# Designing a nanobody against a Clostridium CobW/HypB/UreG domain

The surface this nanobody covers joins a helical stretch rich in tyrosine and leucine to neighbouring loops that mix nonpolar, polar and acidic side chains. It belongs to a CobW/HypB/UreG nucleotide-binding domain-containing protein from Clostridium. All structures here are computed, and the verdicts rest on predicted interface scores, not measured affinities.

Target: MRADLEIVCGFIEAGKTAFINALNELTKIKDEDTFIILTEDGHSKIEENSKEYKVIYFNDDISLIASKIKVAICQYKPYKIIIEYNGTYTMEEFYKTYAETLNKYCRLKCVYYIINGRTFLYYFKNLSELFIPYIENSNLILINNCKEITNKEIDEIYHIISSINYSGHILFSDDNSAILNELRKSNLFLNNKYRKIKMNFRKRFN

Starting nanobody: QVQLQESGGGLVQAGGSLRLSCAASGNRSSFRLMGWYRQAPGKEREFVAAILLNGTTYYADSVKGRFTISRDNAKNTVYLQMNSLKPEDTAVYYCASQLPAYWGQGTQVTVSS

The predicted pose of the binder on its target:
Amino acid sequence: MRADLEIVCGFIEAGKTAFINALNELTKIKDEDTFIILTEDGHSKIEENSKEYKVIYFNDDISLIASKIKVAICQYKPYKIIIEYNGTYTMEEFYKTYAETLNKYCRLKCVYYIINGRTFLYYFKNLSELFIPYIENSNLILINNCKEITNKEIDEIYHIISSINYSGHILFSDDNSAILNELRKSNLFLNNKYRKIKMNFRKRFN
Amino acid sequence: QVQLQESGGGLVQAGGSLRLSCAASGNRSSFRLMGWYRQAPGKEREFVAAILLNGTTYYADSVKGRFTISRDNAKNTVYLQMNSLKPEDTAVYYCASQLPAYWGQGTQVTVSS
């Protein structure tokens, strides 16, 4: 049986690691091993629990470490894999690696995109093409660090994102510490259950 | 950990050209998105150009057609070719990595009329 694969995307300091910690807390299942694969160093650390989580650090591109991921899957046979994916990589690069190597060993189930609410409007103005593939392809988009922005800015971010992705879920969080509560309130992670989160495959690459 | 060193700034007459360089050292993953920003006296720092590892480029409207960003991945070096320079291009130019998480110290570009 292929492991479930989830990918958490975003630029550094957006809150990807804090999101993964919150996601693990909500979705942990007794006797189900989860691998967490980190592709960059960050300020936050994943909380390790030897009974429930295996954290694997790779400091290379997803395309360069795919064979190592394959070996780890075959050795440990996890139920779920979470990849922390830096926003400077492309969705095309991810989907190519997935199609060529990983899809035989795991099934892509969810794509999460973590956006720094403090900086999104500034960078989207000039770098929108870097954001749009992630927005389009994500099942859930979390705008973090919203304590530091105005309600007008929140509304503007919402309009931009919802105009690009009609089917994805959009959540707002004040900061890293609020993420878990926002995920709980969403009801998206109930048993049976990622059914409310649907993978958007429009931008899959051949 | 990550170090960015700009070079190539200087004084040039309007209509002239300069080429800025940014040498990067440290963790290779930190250099996938590289870019240039600039700050004129009394103004906010503004985006100029960015380039991904795969060669995809982005430009501010004010520099499109005049500036070209490029990279040499073997040398971990990013370049900004600035053509048809105008006095309003006068600024300190900063190399940056990611969106941005790391900054260089800056190099002065002065365009005289």

Numbering runs sequentially along each chain, not by an antibody scheme. Mutations are always in the binder, and each variant is compared with the parent, the best design so far.

## 1. What do Asn54→Asp and Tyr58→Gly do in CDR2?

Prediction: The variant is inferior by the score. Asn54 has no steady contact in the parent, while Tyr58 lies against target Leu127, Glu129 and Leu130. The variant cannot be placed reliably, so its contacts are unknown. The parent stays.

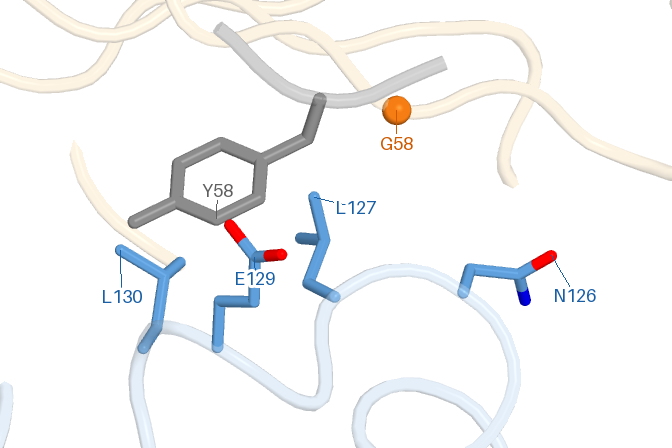
Tyr58→Gly near target Asn126, Leu127, Glu129 and Leu130, with the old side chain gray, the new orange and target residues blue. Dashes in these pictures mark polar contacts in a single prediction; the text goes by what most predictions agree on, which may be fewer bonds.

## 2. What follows from Arg32→Gln and Leu52→Ile?

Prediction: A large predicted loss. In CDR1, Arg32 forms salt bridges with target Asp61 and Glu93 and leans on Tyr89; in CDR2, Leu52 meets target Leu130. No reliable pose emerges. Losing the positive charge is a plausible cause, though Ile52 may contribute.

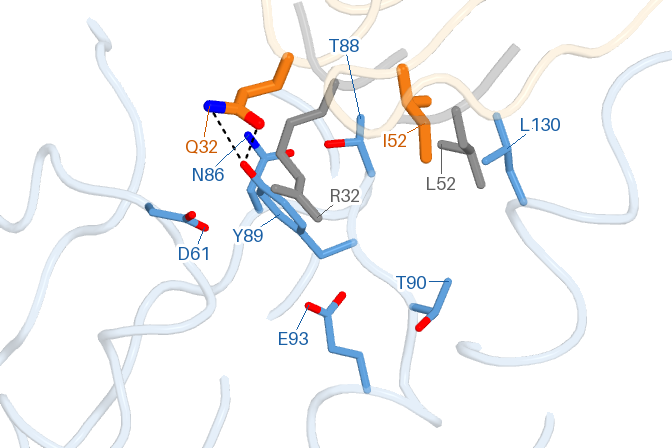
Arg32→Gln and Leu52→Ile with target Asp61, Tyr89, Glu93 and Leu130.

## 3. How does Leu52→Asn fare with Tyr58→Gly?

Prediction: The pair is predicted to improve binding and becomes the parent. Asn52 keeps the contact with target Leu130 and adds a hydrogen bond to the Thr88 backbone. Gly58 only grazes target Asn126 and Leu127.

The binder's Tyr37 gains a hydrogen bond to target Tyr123, Phe47 reaches Tyr122 and Ala50 reaches Leu127, while Arg45 and Pro100 lose contacts. Since Gly58 also appears in variant 1, its value may depend on the accompanying mutation.

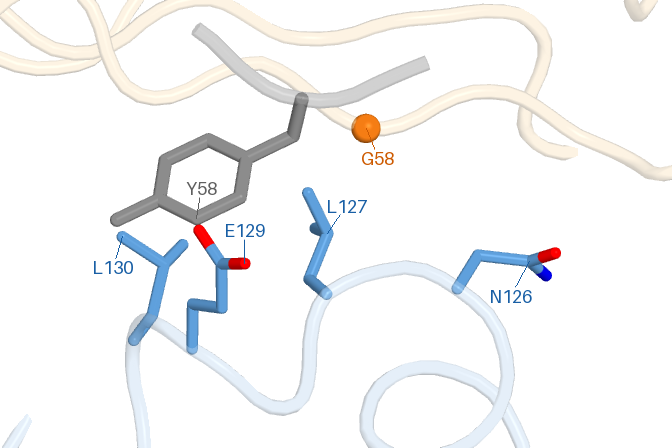
Tyr58→Gly beside target Asn126, Leu127, Glu129 and Leu130.

## 4. What is the effect of Asn27→Val and Leu33→Ala in CDR1?

Prediction: They are expected to hurt badly. Asn27 only brushes target Asp41 and Asn59, but Leu33 rests on Thr88 and Leu130. The new pose is uncertain; alanine may leave a nonpolar gap, though neither mutation is tested alone.

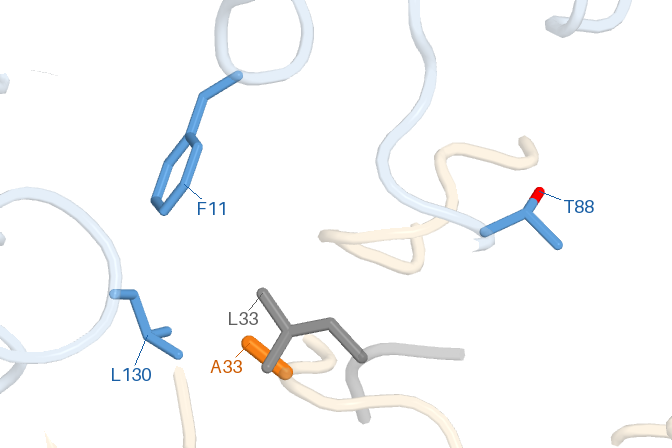
Leu33→Ala with target Phe11, Thr88 and Leu130.

## 5. What does Thr56→Arg do in CDR2?

Prediction: It is predicted to impair binding. Thr56 sits against target Glu129 and Leu130. Arginine could pair with the glutamate, yet the variant has no dependable pose, suggesting that a long, charged side chain fits poorly here.

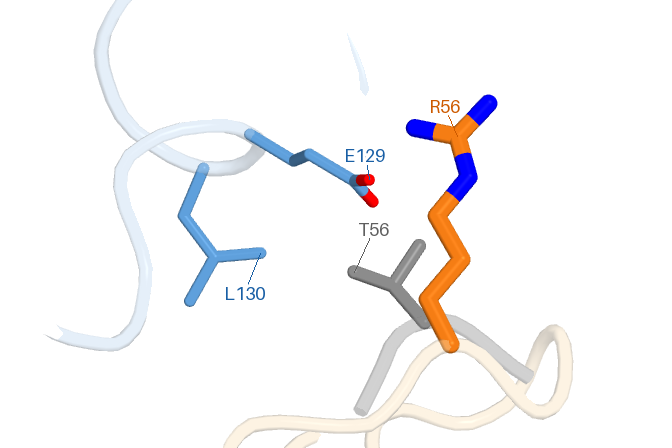
Thr56→Arg beside target Glu129 and Leu130.

## 6. What about Thr56→Ile with Tyr59→Arg?

Prediction: This variant is superior by the score and replaces the parent. Ile56, branched like threonine but nonpolar, lies against target Glu129. Arg59, like the tyrosine before it, hardly reaches target Asn126, and the binder's Phe47 loses contact with that residue. These contacts do not explain the gain.

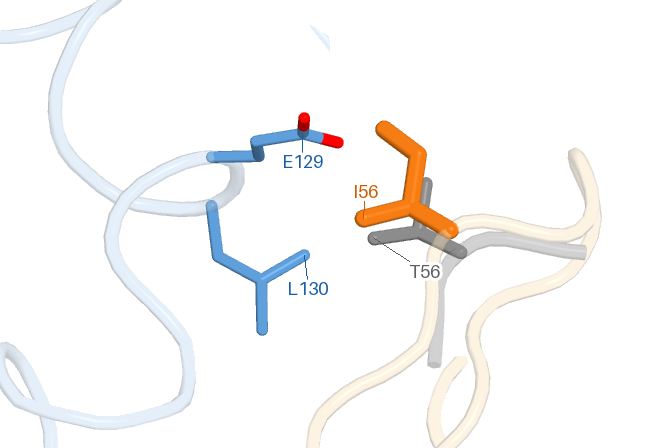
Thr56→Ile beside target Glu129 and Leu130.

## 7. What does Arg28→Ser do in CDR1?

Prediction: The score is essentially unchanged, and the parent stays. Neither side chain touches the target steadily, which probably explains the tolerance. The binder's Leu99 gains a contact with target Phe131 to no evident benefit.

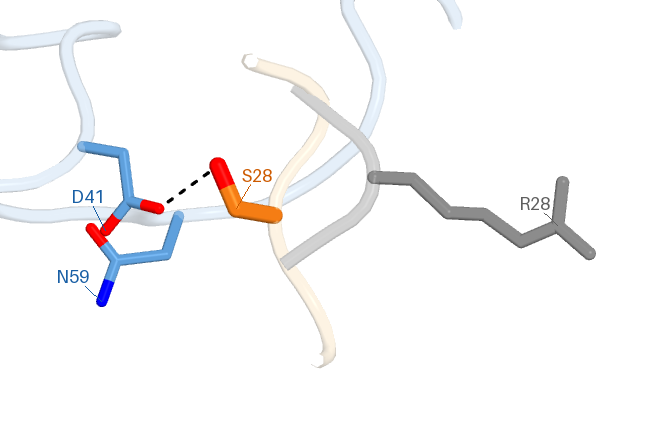
Arg28→Ser with target Asp41 and Asn59.

## 8. How does Pro100→Glu fare in CDR3?

Prediction: A predicted gain, which is carried forward. Proline only skims target Ile12 and Tyr123, whereas glutamate lies along Tyr123 and hydrogen bonds to it. A carboxylate suits a tyrosine hydroxyl, and removing proline may also free the loop. Elsewhere, the binder's Gln98 bonds to target Asn86, Asn52 bonds to the Thr88 backbone, and Asn27 settles against Asn59.

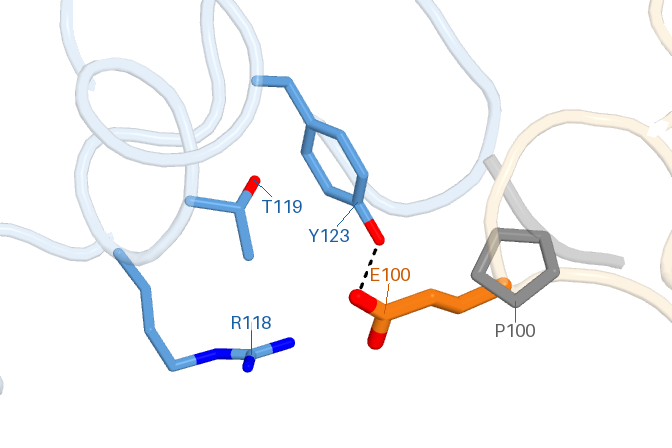
Pro100→Glu with target Arg118, Thr119 and Tyr123.

## 9. What follows from Ser29→Gln in CDR1?

Prediction: The variant scores about level with the parent, which stays. Serine makes only glancing contacts, while glutamine hydrogen bonds to target Tyr89 and the Asp60 backbone. The binder's Asn27 and Gln98 loosen against target Asn59 and Thr88, perhaps cancelling the benefit.

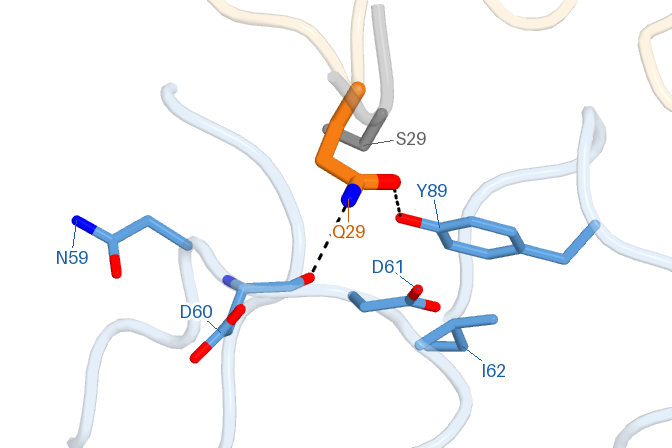
Ser29→Gln with target Asn59, Asp60 and Tyr89.

## 10. What do Asn27→Lys and Tyr102→Leu do?

Prediction: They are predicted to impair binding severely. Asn27 hydrogen bonds to the side chain and backbone of target Asn59, but lysine merely grazes Asp60. In CDR3, leucine loses Tyr102's contact with target Ile12. Either loss could matter.

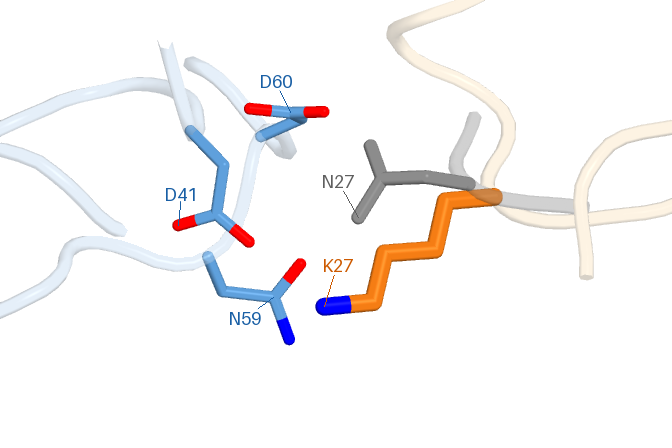
Asn27→Lys with target Asp41, Asn59 and Asp60.

## 11. How do Asn27→Tyr and Leu33→Ile compare with the parent?

Prediction: They are far inferior by the score. Tyr27 trades the hydrogen bonds to target Asn59 for contact with Asp41. Ile33 keeps leucine's partners, target Phe11, Thr88 and Leu130, but the binder's Phe47, Asn52 and Ile56 each lose an interaction. The lost bonds or isoleucine's different shape may unsettle the fit.

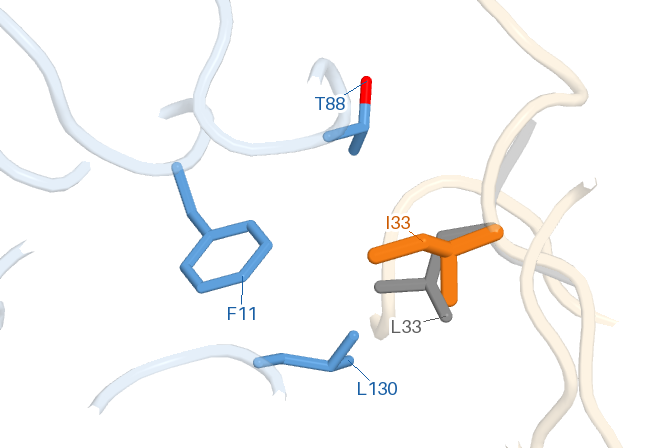
Leu33→Ile with target Phe11, Thr88 and Leu130.

## 12. What is the effect of Ser29→Asn with Glu100→Leu?

Prediction: A large predicted loss. Asn29 bonds to target Tyr89 and the Asp60 backbone, as the tolerated glutamine does. Leu100 cannot hydrogen bond and scarcely meets target Tyr123, making it the likelier cause. The binder's Arg32 also loses its hold on target Thr88.

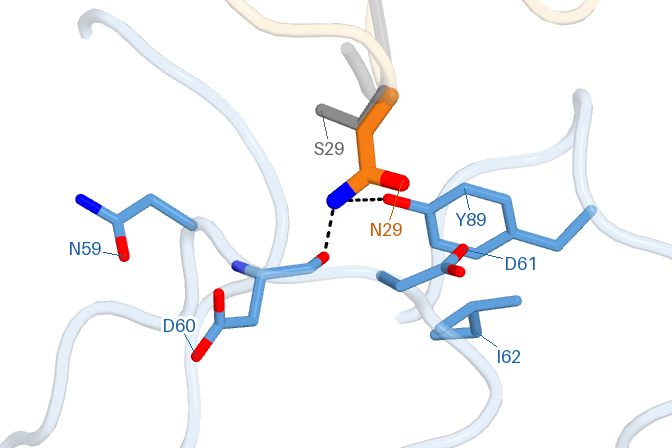
Ser29→Asn with target Asn59, Asp60 and Tyr89.

## 13. What happens with Asn52→Leu and Glu100→Pro?

Prediction: Restoring these starting residues is expected to hurt greatly. Leu52 touches target Thr88 and Leu130 but loses the backbone hydrogen bond. Pro100 gives up the bond to target Tyr123, and the binder's Gln98 loses Asn86. This agrees with variant 8, though leucine's share is unknown.

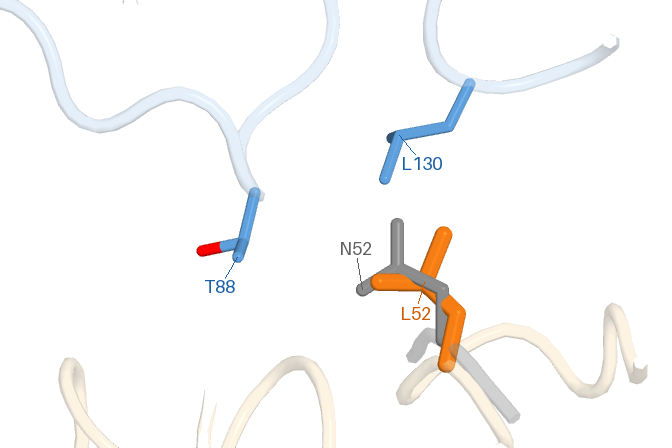
Asn52→Leu between target Thr88 and Leu130.

## 14. How do Gln98→Asn and Tyr102→Glu fare in CDR3?

Prediction: Binding is predicted to be strongly impaired. The shorter Asn98 keeps target Thr88 but loses Ile12 and the hydrogen bond to Asn86. Glu102 also leaves target Ile12. Both side-chain reach and nonpolar cover may matter here.

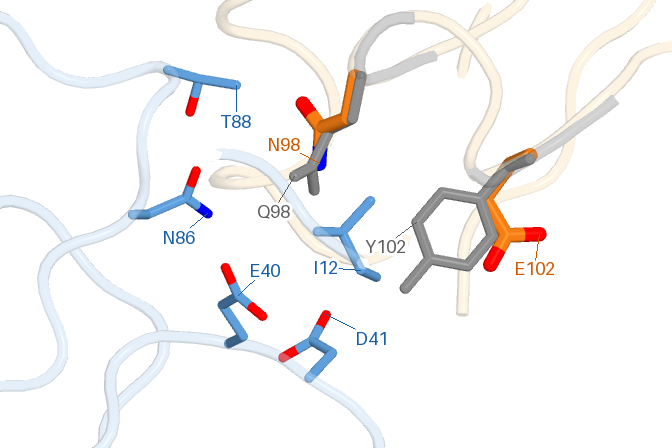
Gln98→Asn and Tyr102→Glu with target Ile12, Asn86 and Thr88.

## 15. What follows from Gly58→Gln and Tyr102→Ile?

Prediction: The variant is much inferior by the score. In the parent, Gly58 sits lightly by target Asn126 and Leu127, and Tyr102 covers Ile12. With no trustworthy pose, crowding at position 58 and loss of the aromatic ring are only possible explanations.

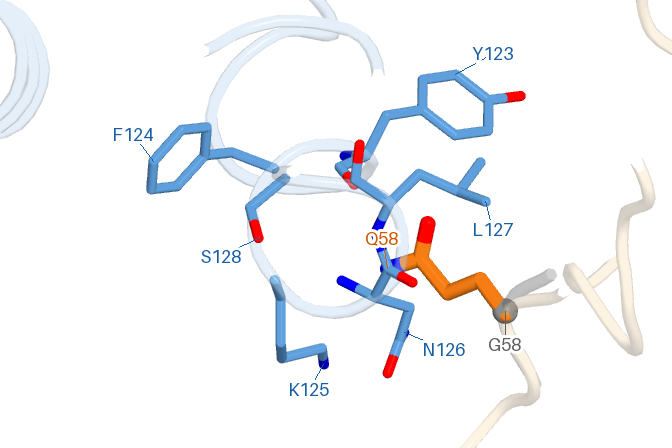
Gly58→Gln, laid onto the parent's pose, with target Tyr123, Asn126 and Leu127.

## 16. What do Ala50→Ile and Ile56→Arg do in CDR2?

Prediction: They are expected to hurt substantially. Arg56 gains a salt bridge with target Glu129 but loses Leu130, and Ile50 adds target Tyr123 to alanine's Leu127 contact. Meanwhile, the binder's Tyr37 and Phe47 lose interactions with that helix. Ile50 may wedge them away, although arginine is also unfavorable alone in variant 5.

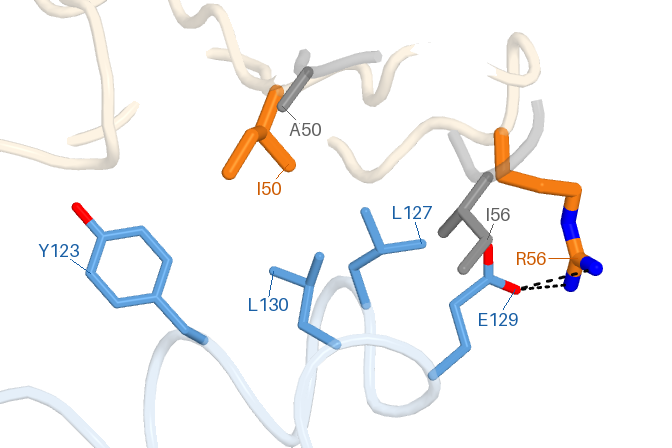
Ile56→Arg and Ala50→Ile with target Tyr123, Leu127, Glu129 and Leu130.

## 17. How do Ser29→Ile and Met34→Leu fare in CDR1?

Prediction: They are expected to help, and both enter the parent. Ile29 rests against target Tyr89, where serine only brushes the surface. Position 34 has no steady target contact before or after, so any effect is probably indirect. Nonpolar contact with the ring may outweigh the interactions lost by the binder's Asn52, Ile56 and Gln98, but neither mutation is isolated.

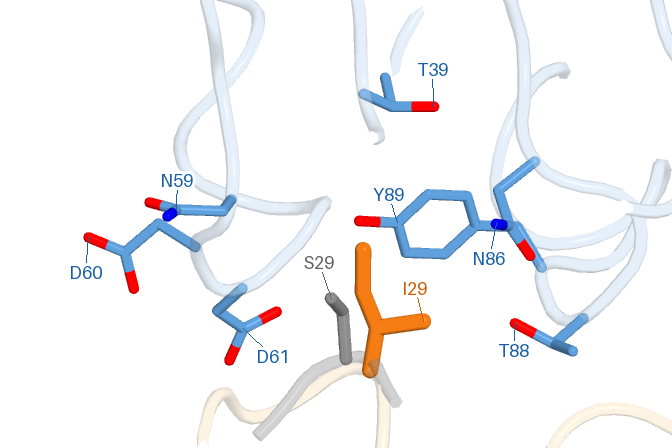
Ser29→Ile with target Asp60, Thr88 and Tyr89.

## 18. What is the effect of Ile29→Arg with Gly58→Arg?

Prediction: A large predicted loss, so the parent stays. Long, charged side chains replace the isoleucine against target Tyr89 and the glycine near Asn126 and Leu127. No reliable pose results, and either could be responsible.

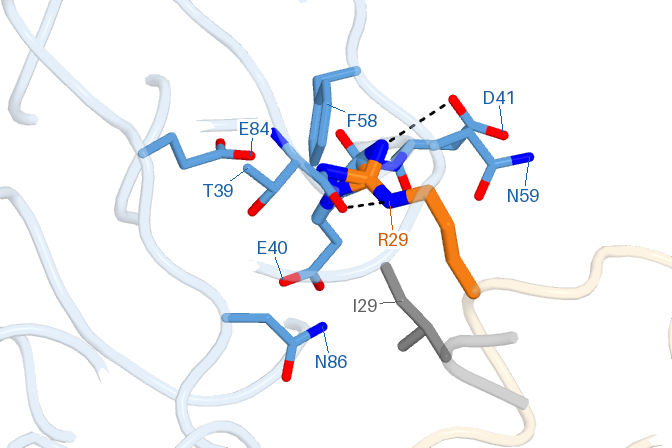
Ile29→Arg with target Glu40, Asp41, Asn59 and Glu84.

## What the target wants

Variant 17 is the best design, far superior to the start by the score and with a confidently predicted interface. It carries Ser29→Ile, Met34→Leu, Leu52→Asn, Thr56→Ile, Tyr58→Gly, Tyr59→Arg and Pro100→Glu.

Final nanobody: QVQLQESGGGLVQAGGSLRLSCAASGNRISFRLLGWYRQAPGKEREFVAAINLNGITGRADSVKGRFTISRDNAKNTVYLQMNSLKPEDTAVYYCASQLEAYWGQGTQVTVSS

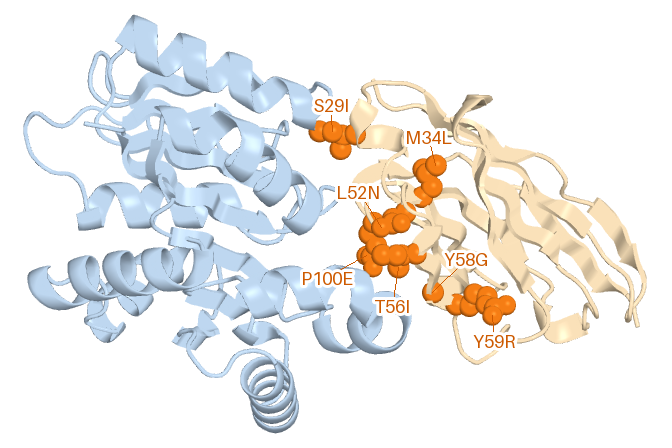
The final complex, with the target pale blue, the binder pale orange and side chains that differ from the start as orange spheres.

The predictions favor nonpolar cover held in place by a few polar links. The binder's Leu33, Leu99 and Ala101 cover target Phe11, Ile12 and Leu130, while Ile29 meets Tyr89. Framework aromatics Tyr37 and Phe47 lie along the target helix from Tyr122 to Leu127.

Among polar partners, the best supported is the binder's Glu100, bonded to target Tyr123. Gln98 reaches target Asn86, Arg32 engages Thr88 and Glu93, and the binder's Asp61 pairs with Lys125. In CDR2, the favored combination is small residues at 50 and 58, asparagine at 52 and isoleucine at 56.

The predictions argue against arginine at binder position 56 and proline or leucine at 100. They also discourage replacing Asn27, Arg32, Leu33, Gln98 or Tyr102, though that evidence comes only from paired mutations. An added hydrogen bond or salt bridge brings no predicted gain in variants where neighbouring contacts slip too far.